A glutamate, flanked along its strand by other acidic residues and surrounded by aromatic side chains, marks the site on Bacillus subtilis beta-glucanase that an 82-residue helical minibinder is modelled to occupy.

Target sequence: QTGGSFFDPFNGYNSGFWQKADGYSNGNMFNCTWRANNVSMTSLGEMRLALTSPAYNKFDCGENRSVQTYGYGLYEVRMKPAKNTGIVSSFFTYTGPTDGTPWDEIDIEFLGKDTTKVQFNYYTNGAGNHEKIVDLGFDAANAYHTYAFDWQPNSIKWYVDGQLKHTATNQIPTTPGKIMMNLWNGTGVDEWLGSYNGVNPLYAHYDWVRYTKK

Starting binder: DRIQELMDQIGKYMVGKTEEDHQEFLRIFYEILALVRAQEGNTDEEAVRERQRQYFQLDNMFREFMKYANRQRAIRAGIPVQ

The predicted pose of the binder on its target:
Amino acid sequence: QTGGSFFDPFNGYNSGFWQKADGYSNGNMFNCTWRANNVSMTSLGEMRLALTSPAYNKFDCGENRSVQTYGYGLYEVRMKPAKNTGIVSSFFTYTGPTDGTPWDEIDIEFLGKDTTKVQFNYYTNGAGNHEKIVDLGFDAANAYHTYAFDWQPNSIKWYVDGQLKHTATNQIPTTPGKIMMNLWNGTGVDEWLGSYNGVNPLYAHYDWVRYTKK
Amino acid sequence: DRIQELMDQIGKYMVGKTEEDHQEFLRIFYEILALVRAQEGNTDEEAVRERQRQYFQLDNMFREFMKYANRQRAIRAGIPVQ
């Protein structure tokens, strides 16, 4: 059963709707431990994901995900990614083996090494190779902008501030997934992300999320 | 326990560069998943929370492993990567 349309302005954390990752690390690529405290609401009505260091060469990070899965529709996020080499700020949908489904995923990812660009991507039944890097014309880390993807049976269209930036029509995902947002630093993946240099705290901010079922 | 032992073992394959490394990741991953699923009959609140945490960890591991592995396969095949 998939979720319906919603708008979350992050004026408080709705734990019936969202879940925070807490108390574990995903392994070598992820050079941090997910902490519930690294997913917080600010007094300005924002969700903030933090990358922090509790001790020398130890890092904590944040991940938030929906309880429900969501299918076709318009996914919108107003956010500011974190800027620094070796990190990722994200907004995506995901489903896979733990859900008993094929791996289907639709991505908006900011590589902190260059926040003047955004990467769009998707996976259908594990088939990837759909990356599209878009020059934004601004530094995404300096101000809120609205990013979106419109997922339909025969296409995905990505928008930045209401302007269409990319259309995919090949091998479009069909399986509803959870809405996810994370901020993390990498190790062993420097050729992709650049080398994380220990700078902390770093923050990704999310002003609101909207899903419009179609 | 066996799940934790396998979690410790799978870490070195997250950024493996060979097809053999990728297949070993998948073998261990699905073994962990099967063990977690085998415990779903336990309805104790702490056990339910622990399984939720384990599923979230597995989701993230799989997603990132597969992205990295697909990139390495493309490099070996001479296909351009970003």

The binder's third helix runs past this glutamate, target Glu105, while its first and second helices meet the target around Asn28 and Pro97, respectively. All structures and outcomes here come from computation, and none from an assay. Each round alters the parent, the best design so far.

## Round 1: Asn70 to Gln

Binder Asn70, in the third helix, only grazes target Trp103, Tyr123 and Gly126. Substitution with Gln is predicted to stabilize the complex and is carried forward. Gln70 hydrogen-bonds to the backbone of target Gly126, probably because the extra methylene brings its amide within reach. Binder Tyr68 meanwhile loses its hydrogen bond to target Glu191.

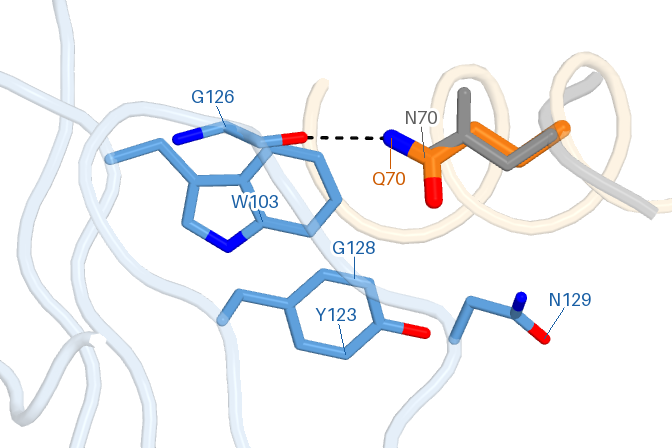
Asn70 (gray) to Gln (orange), with target Trp103, Tyr123 and Gly126 in blue. The close-ups each come from a single predicted structure, whose polar contacts are dashed; a bond that most other predictions lack is treated as absent in the text.

## Round 2: Phe62 to His

Binder Phe62, also in the third helix, rests against target Pro97 and Trp103. The His variant is predicted to bind less strongly than the parent and is set aside. Histidine keeps both partners, but its smaller, polar ring may suit them less well. Among other shifts, binder Asp59 loses its salt bridge to target Arg65.

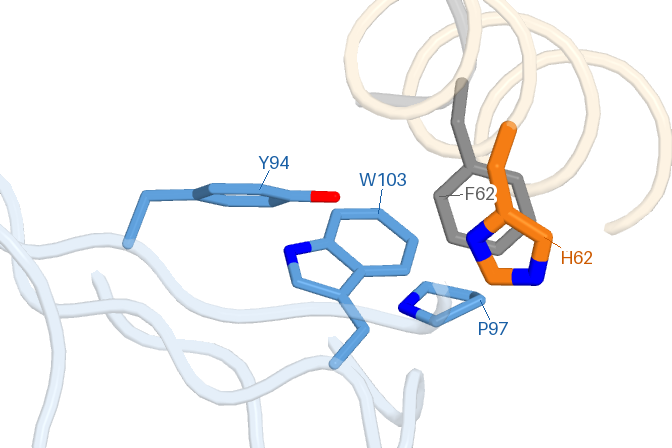
Phe62 to His, beside target Tyr94, Pro97 and Trp103.

## Round 3: Phe29 to Glu

Binder Phe29 meets target Pro97 from the second helix. Versus the parent, the Glu variant is predicted to bind far worse and is dropped. It cannot be placed reliably on the target, so its contacts are unknown. Burying a charge against the nonpolar proline ring is plausibly costly.

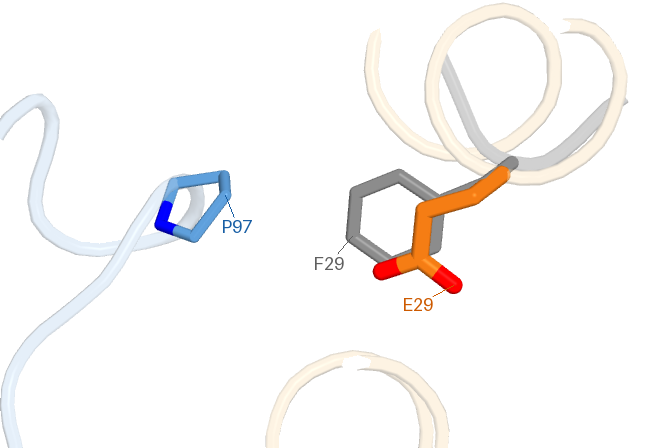
Phe29 to Glu, with target Pro97.

## Round 4: Glu64 to Met

Binder Glu64, in the third helix, lies against target Met29 and Phe30. With Met here, predicted binding rises sharply, and the variant becomes the parent. Met64 keeps those contacts and adds target Trp184 and Trp192, while binder Asn60 now touches target Phe30. This largely aromatic patch probably accommodates a flexible nonpolar chain much better than a carboxylate, which must shed water to enter.

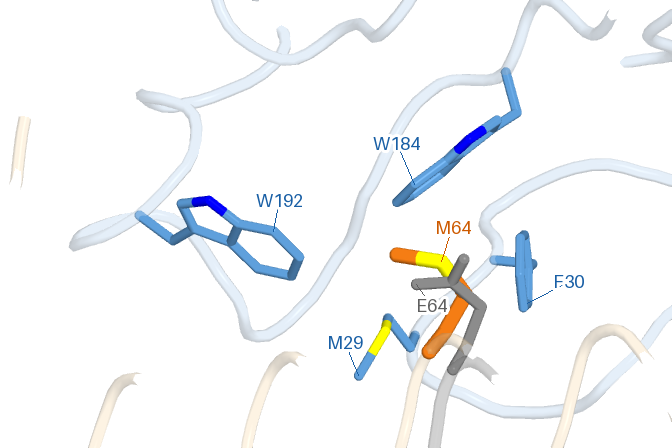
Glu64 to Met, among target Met29, Phe30, Trp184 and Trp192.

## Round 5: Met64 to Ile

Binder Met64 now contacts target Met29, Phe30, Trp184 and Trp192. With Ile in its place, the variant is expected to roughly match the parent, so Met stays. Isoleucine reaches the same residues, suggesting that hydrophobic character matters more here than exact shape.

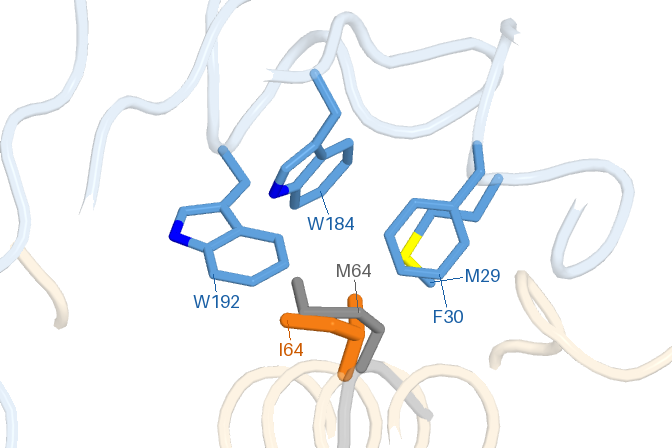
Met64 to Ile, among target Met29, Phe30, Trp184 and Trp192.

## Round 6: Gly11 to Gln

In the first helix, the backbone of binder Gly11 hydrogen-bonds to target Asn28. Substitution with Gln leaves the predicted stability of the complex essentially unchanged, and the parent stands. The new side chain adds a hydrogen bond to the backbone of Asn28, which perhaps only replaces a bond to water.

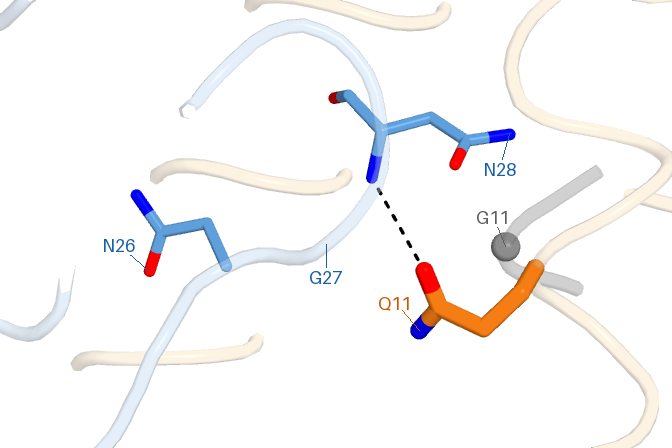
Gly11 to Gln, near target Asn26, Gly27 and Asn28.

## Round 7: Tyr55 to Ser

Binder Tyr55, in the third helix, leans on target Thr98. The Ser variant is computed to bind about as strongly as the parent and is not adopted. Serine still touches Thr98, so the aromatic ring appears dispensable.

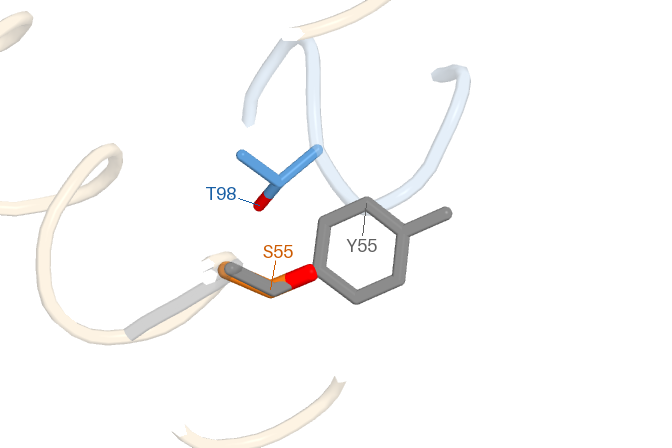
Tyr55 to Ser, beside target Thr98.

## Round 8: Tyr55 to Thr

The same binder tyrosine, adjoining target Thr98, next becomes Thr. Versus the parent, this variant is predicted to bind about equally well, and Tyr55 remains. The Thr98 contact again survives, supporting the inference that a small side chain suffices.

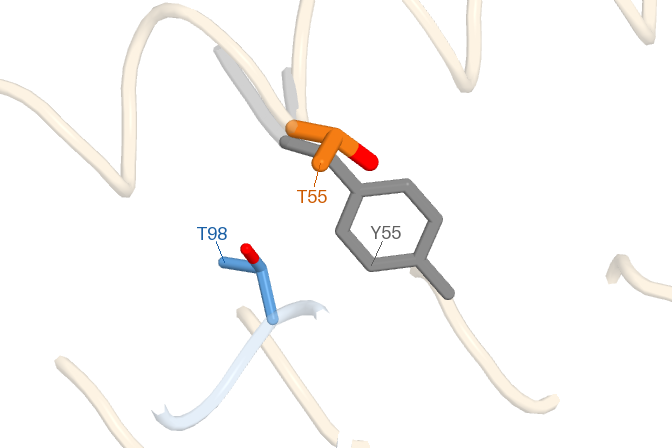
Tyr55 to Thr, beside target Thr98.

## Round 9: Arg37 to Lys and Met64 to Ile

Binder Arg37, in the second helix, hydrogen-bonds to the backbone of target Pro97, while binder Met64 occupies the aromatic patch. With both substitutions, predicted binding probably moves downward, and the parent is kept. The shorter Lys37 loses the hydrogen bond and merely brushes target Pro97, Thr98 and Gly100, and Ile64 lacks the contact with target Trp192. Binder Gly11 also loses its bond to target Asn28. None of these changes can be singled out as the cause.

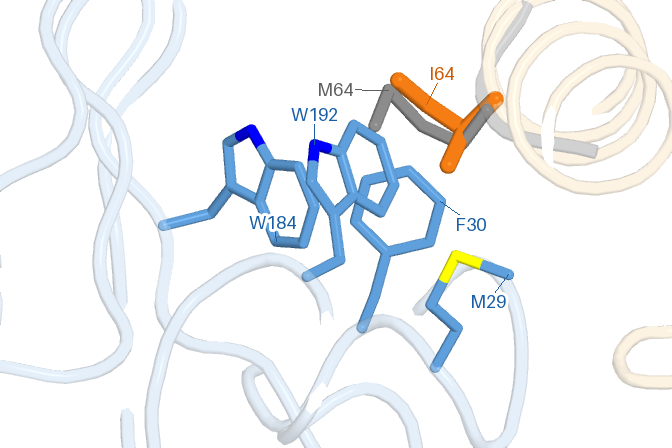
Met64 to Ile, with target Met29, Phe30, Trp184 and Trp192.

## Round 10: Tyr30 to Met

Binder Tyr30, in the second helix, sits against target Pro97. If Met replaces it, the parent is approximately matched in predicted binding, so Tyr stays. Met30 makes no persistent target contact, which suggests that the tyrosine's contact contributes little.

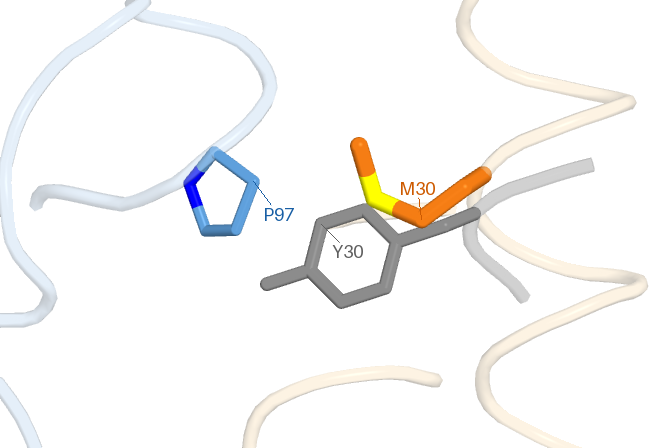
Tyr30 to Met, with target Pro97.

## Round 11: Lys67 to Tyr

Binder Lys67, in the third helix, forms salt bridges with target Glu105, Asp107 and Glu109 and lies along Tyr123. Substitution with Tyr is predicted to destabilize the complex severely and is rejected. No dependable bound arrangement emerges. A bulky neutral ring presumably deprives the acidic cluster of a countercharge and may also crowd it.

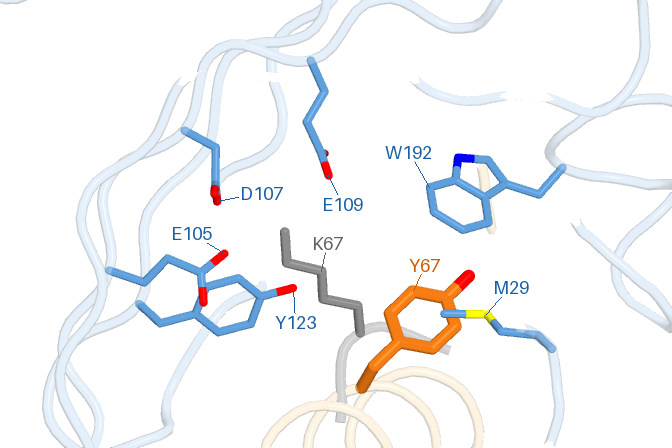
Lys67 to Tyr, with target Glu105, Asp107, Glu109 and Tyr123.

## Round 12: Ile10 to Thr and Gly11 to Gln

In the binder's first helix, Ile10 has no lasting target contact, and the Gly11 backbone bonds to target Asn28. The double variant is predicted to bind slightly more strongly than the parent and replaces it. Thr10 likewise stays out of steady contact, Gln11 adds a bond to the backbone of Asn28, and binder Met14 and Val15 settle against that same target residue. Since Gln11 alone is neutral, the gain may involve Thr10 or the pairing, though the contacts do not show how.

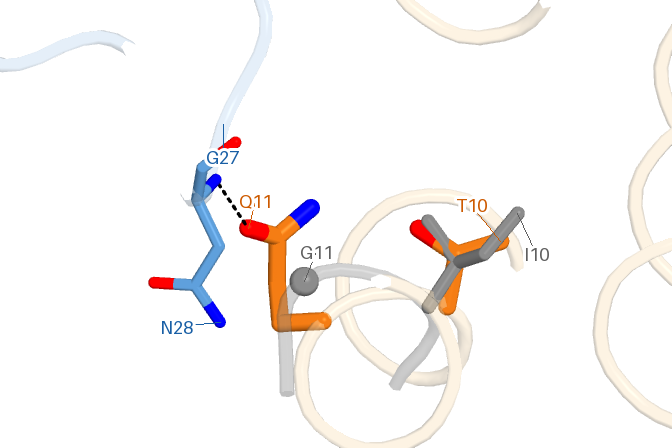
Ile10 to Thr and Gly11 to Gln, near target Gly27 and Asn28.

## Round 13: Arg37 to Lys and Met64 to Ile

This pair recurs in the new parent, where binder Arg37 bonds to the backbone of target Pro97 and binder Met64 touches target Phe30 and Trp184. The variant is predicted to bind about as well as the parent and is not retained. Lys37 again loses the bond, but Ile64 adds target Met29, and binder Lys17 gains a salt bridge to target Glu191. These gains may compensate, or the lost bond may matter little.

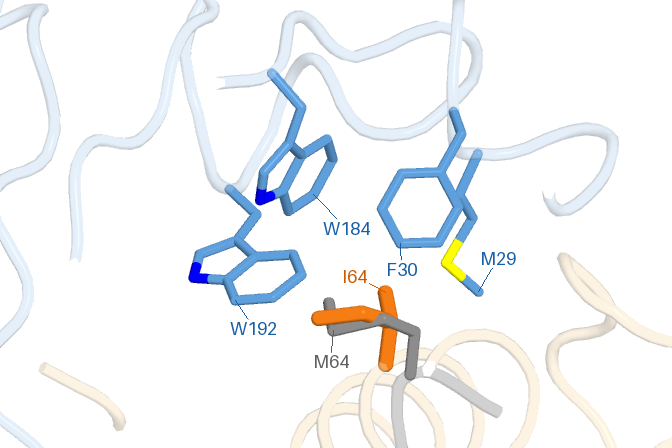
Met64 to Ile, shown with target Met29, Phe30, Trp184 and Trp192.

## Round 14: Gln57 to Leu and Phe62 to Ser

In the third helix, binder Gln57 touches target Tyr24 and hydrogen-bonds to the backbone of Ser25, while binder Phe62 spans target Pro97 and Trp103. With both substitutions, predicted binding falls steeply, and the parent stands. Leu57 keeps Tyr24 but trades the Ser25 bond for packing and a backbone hydrogen bond with target Asn26. Ser62 retains only Trp103. Reduced nonpolar cover of Pro97 would agree with the His62 result, although either substitution could be responsible.

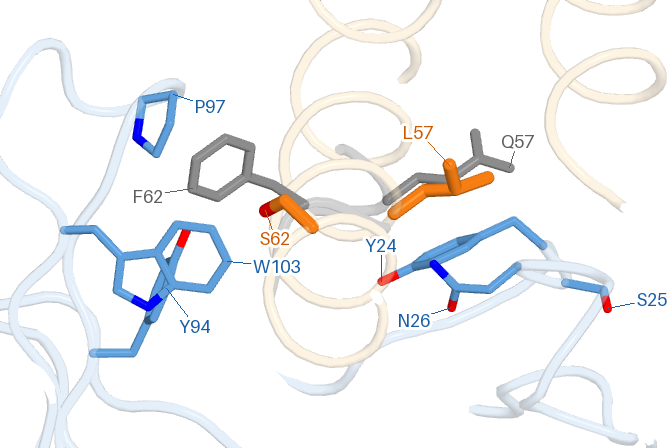
Gln57 to Leu and Phe62 to Ser, with target Tyr24, Ser25, Asn26, Pro97 and Trp103.

## The resulting design

The best design comes from round 12 and carries Ile10 to Thr, Gly11 to Gln, Glu64 to Met and Asn70 to Gln. It has a confidently modelled interface and is predicted to bind far better than the starting binder.

Final binder: DRIQELMDQTQKYMVGKTEEDHQEFLRIFYEILALVRAQEGNTDEEAVRERQRQYFQLDNMFRMFMKYAQRQRAIRAGIPVQ

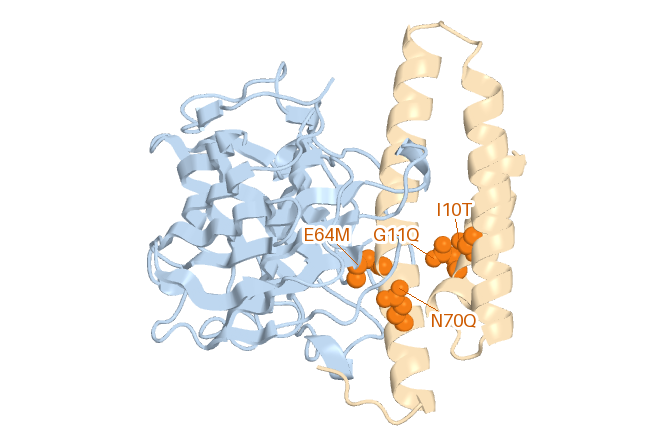
The final complex, with the target pale blue, the binder pale orange and the substituted side chains as orange spheres.

The predictions favor a binder whose third helix supplies both charge and hydrophobic packing. Its Lys67, alongside the untested Arg63, presents positive charge to the target's acidic strand around Glu105. Binder position 64 does best with a nonpolar side chain, Met or Ile, against target Phe30 and Trp184. Phenylalanines at binder positions 29 and 62 are favored for covering target Pro97, and Gln at 70 for reaching the backbone of target Gly126. Binder Thr10 and Gln11 together help slightly, positions 30 and 55 tolerate the substitutions tried, and Arg is the cautious choice at 37. The predictions argue against acidic residues at binder positions 29 and 64, smaller polar residues at 62, and exchanging the charge at 67 for an aromatic ring.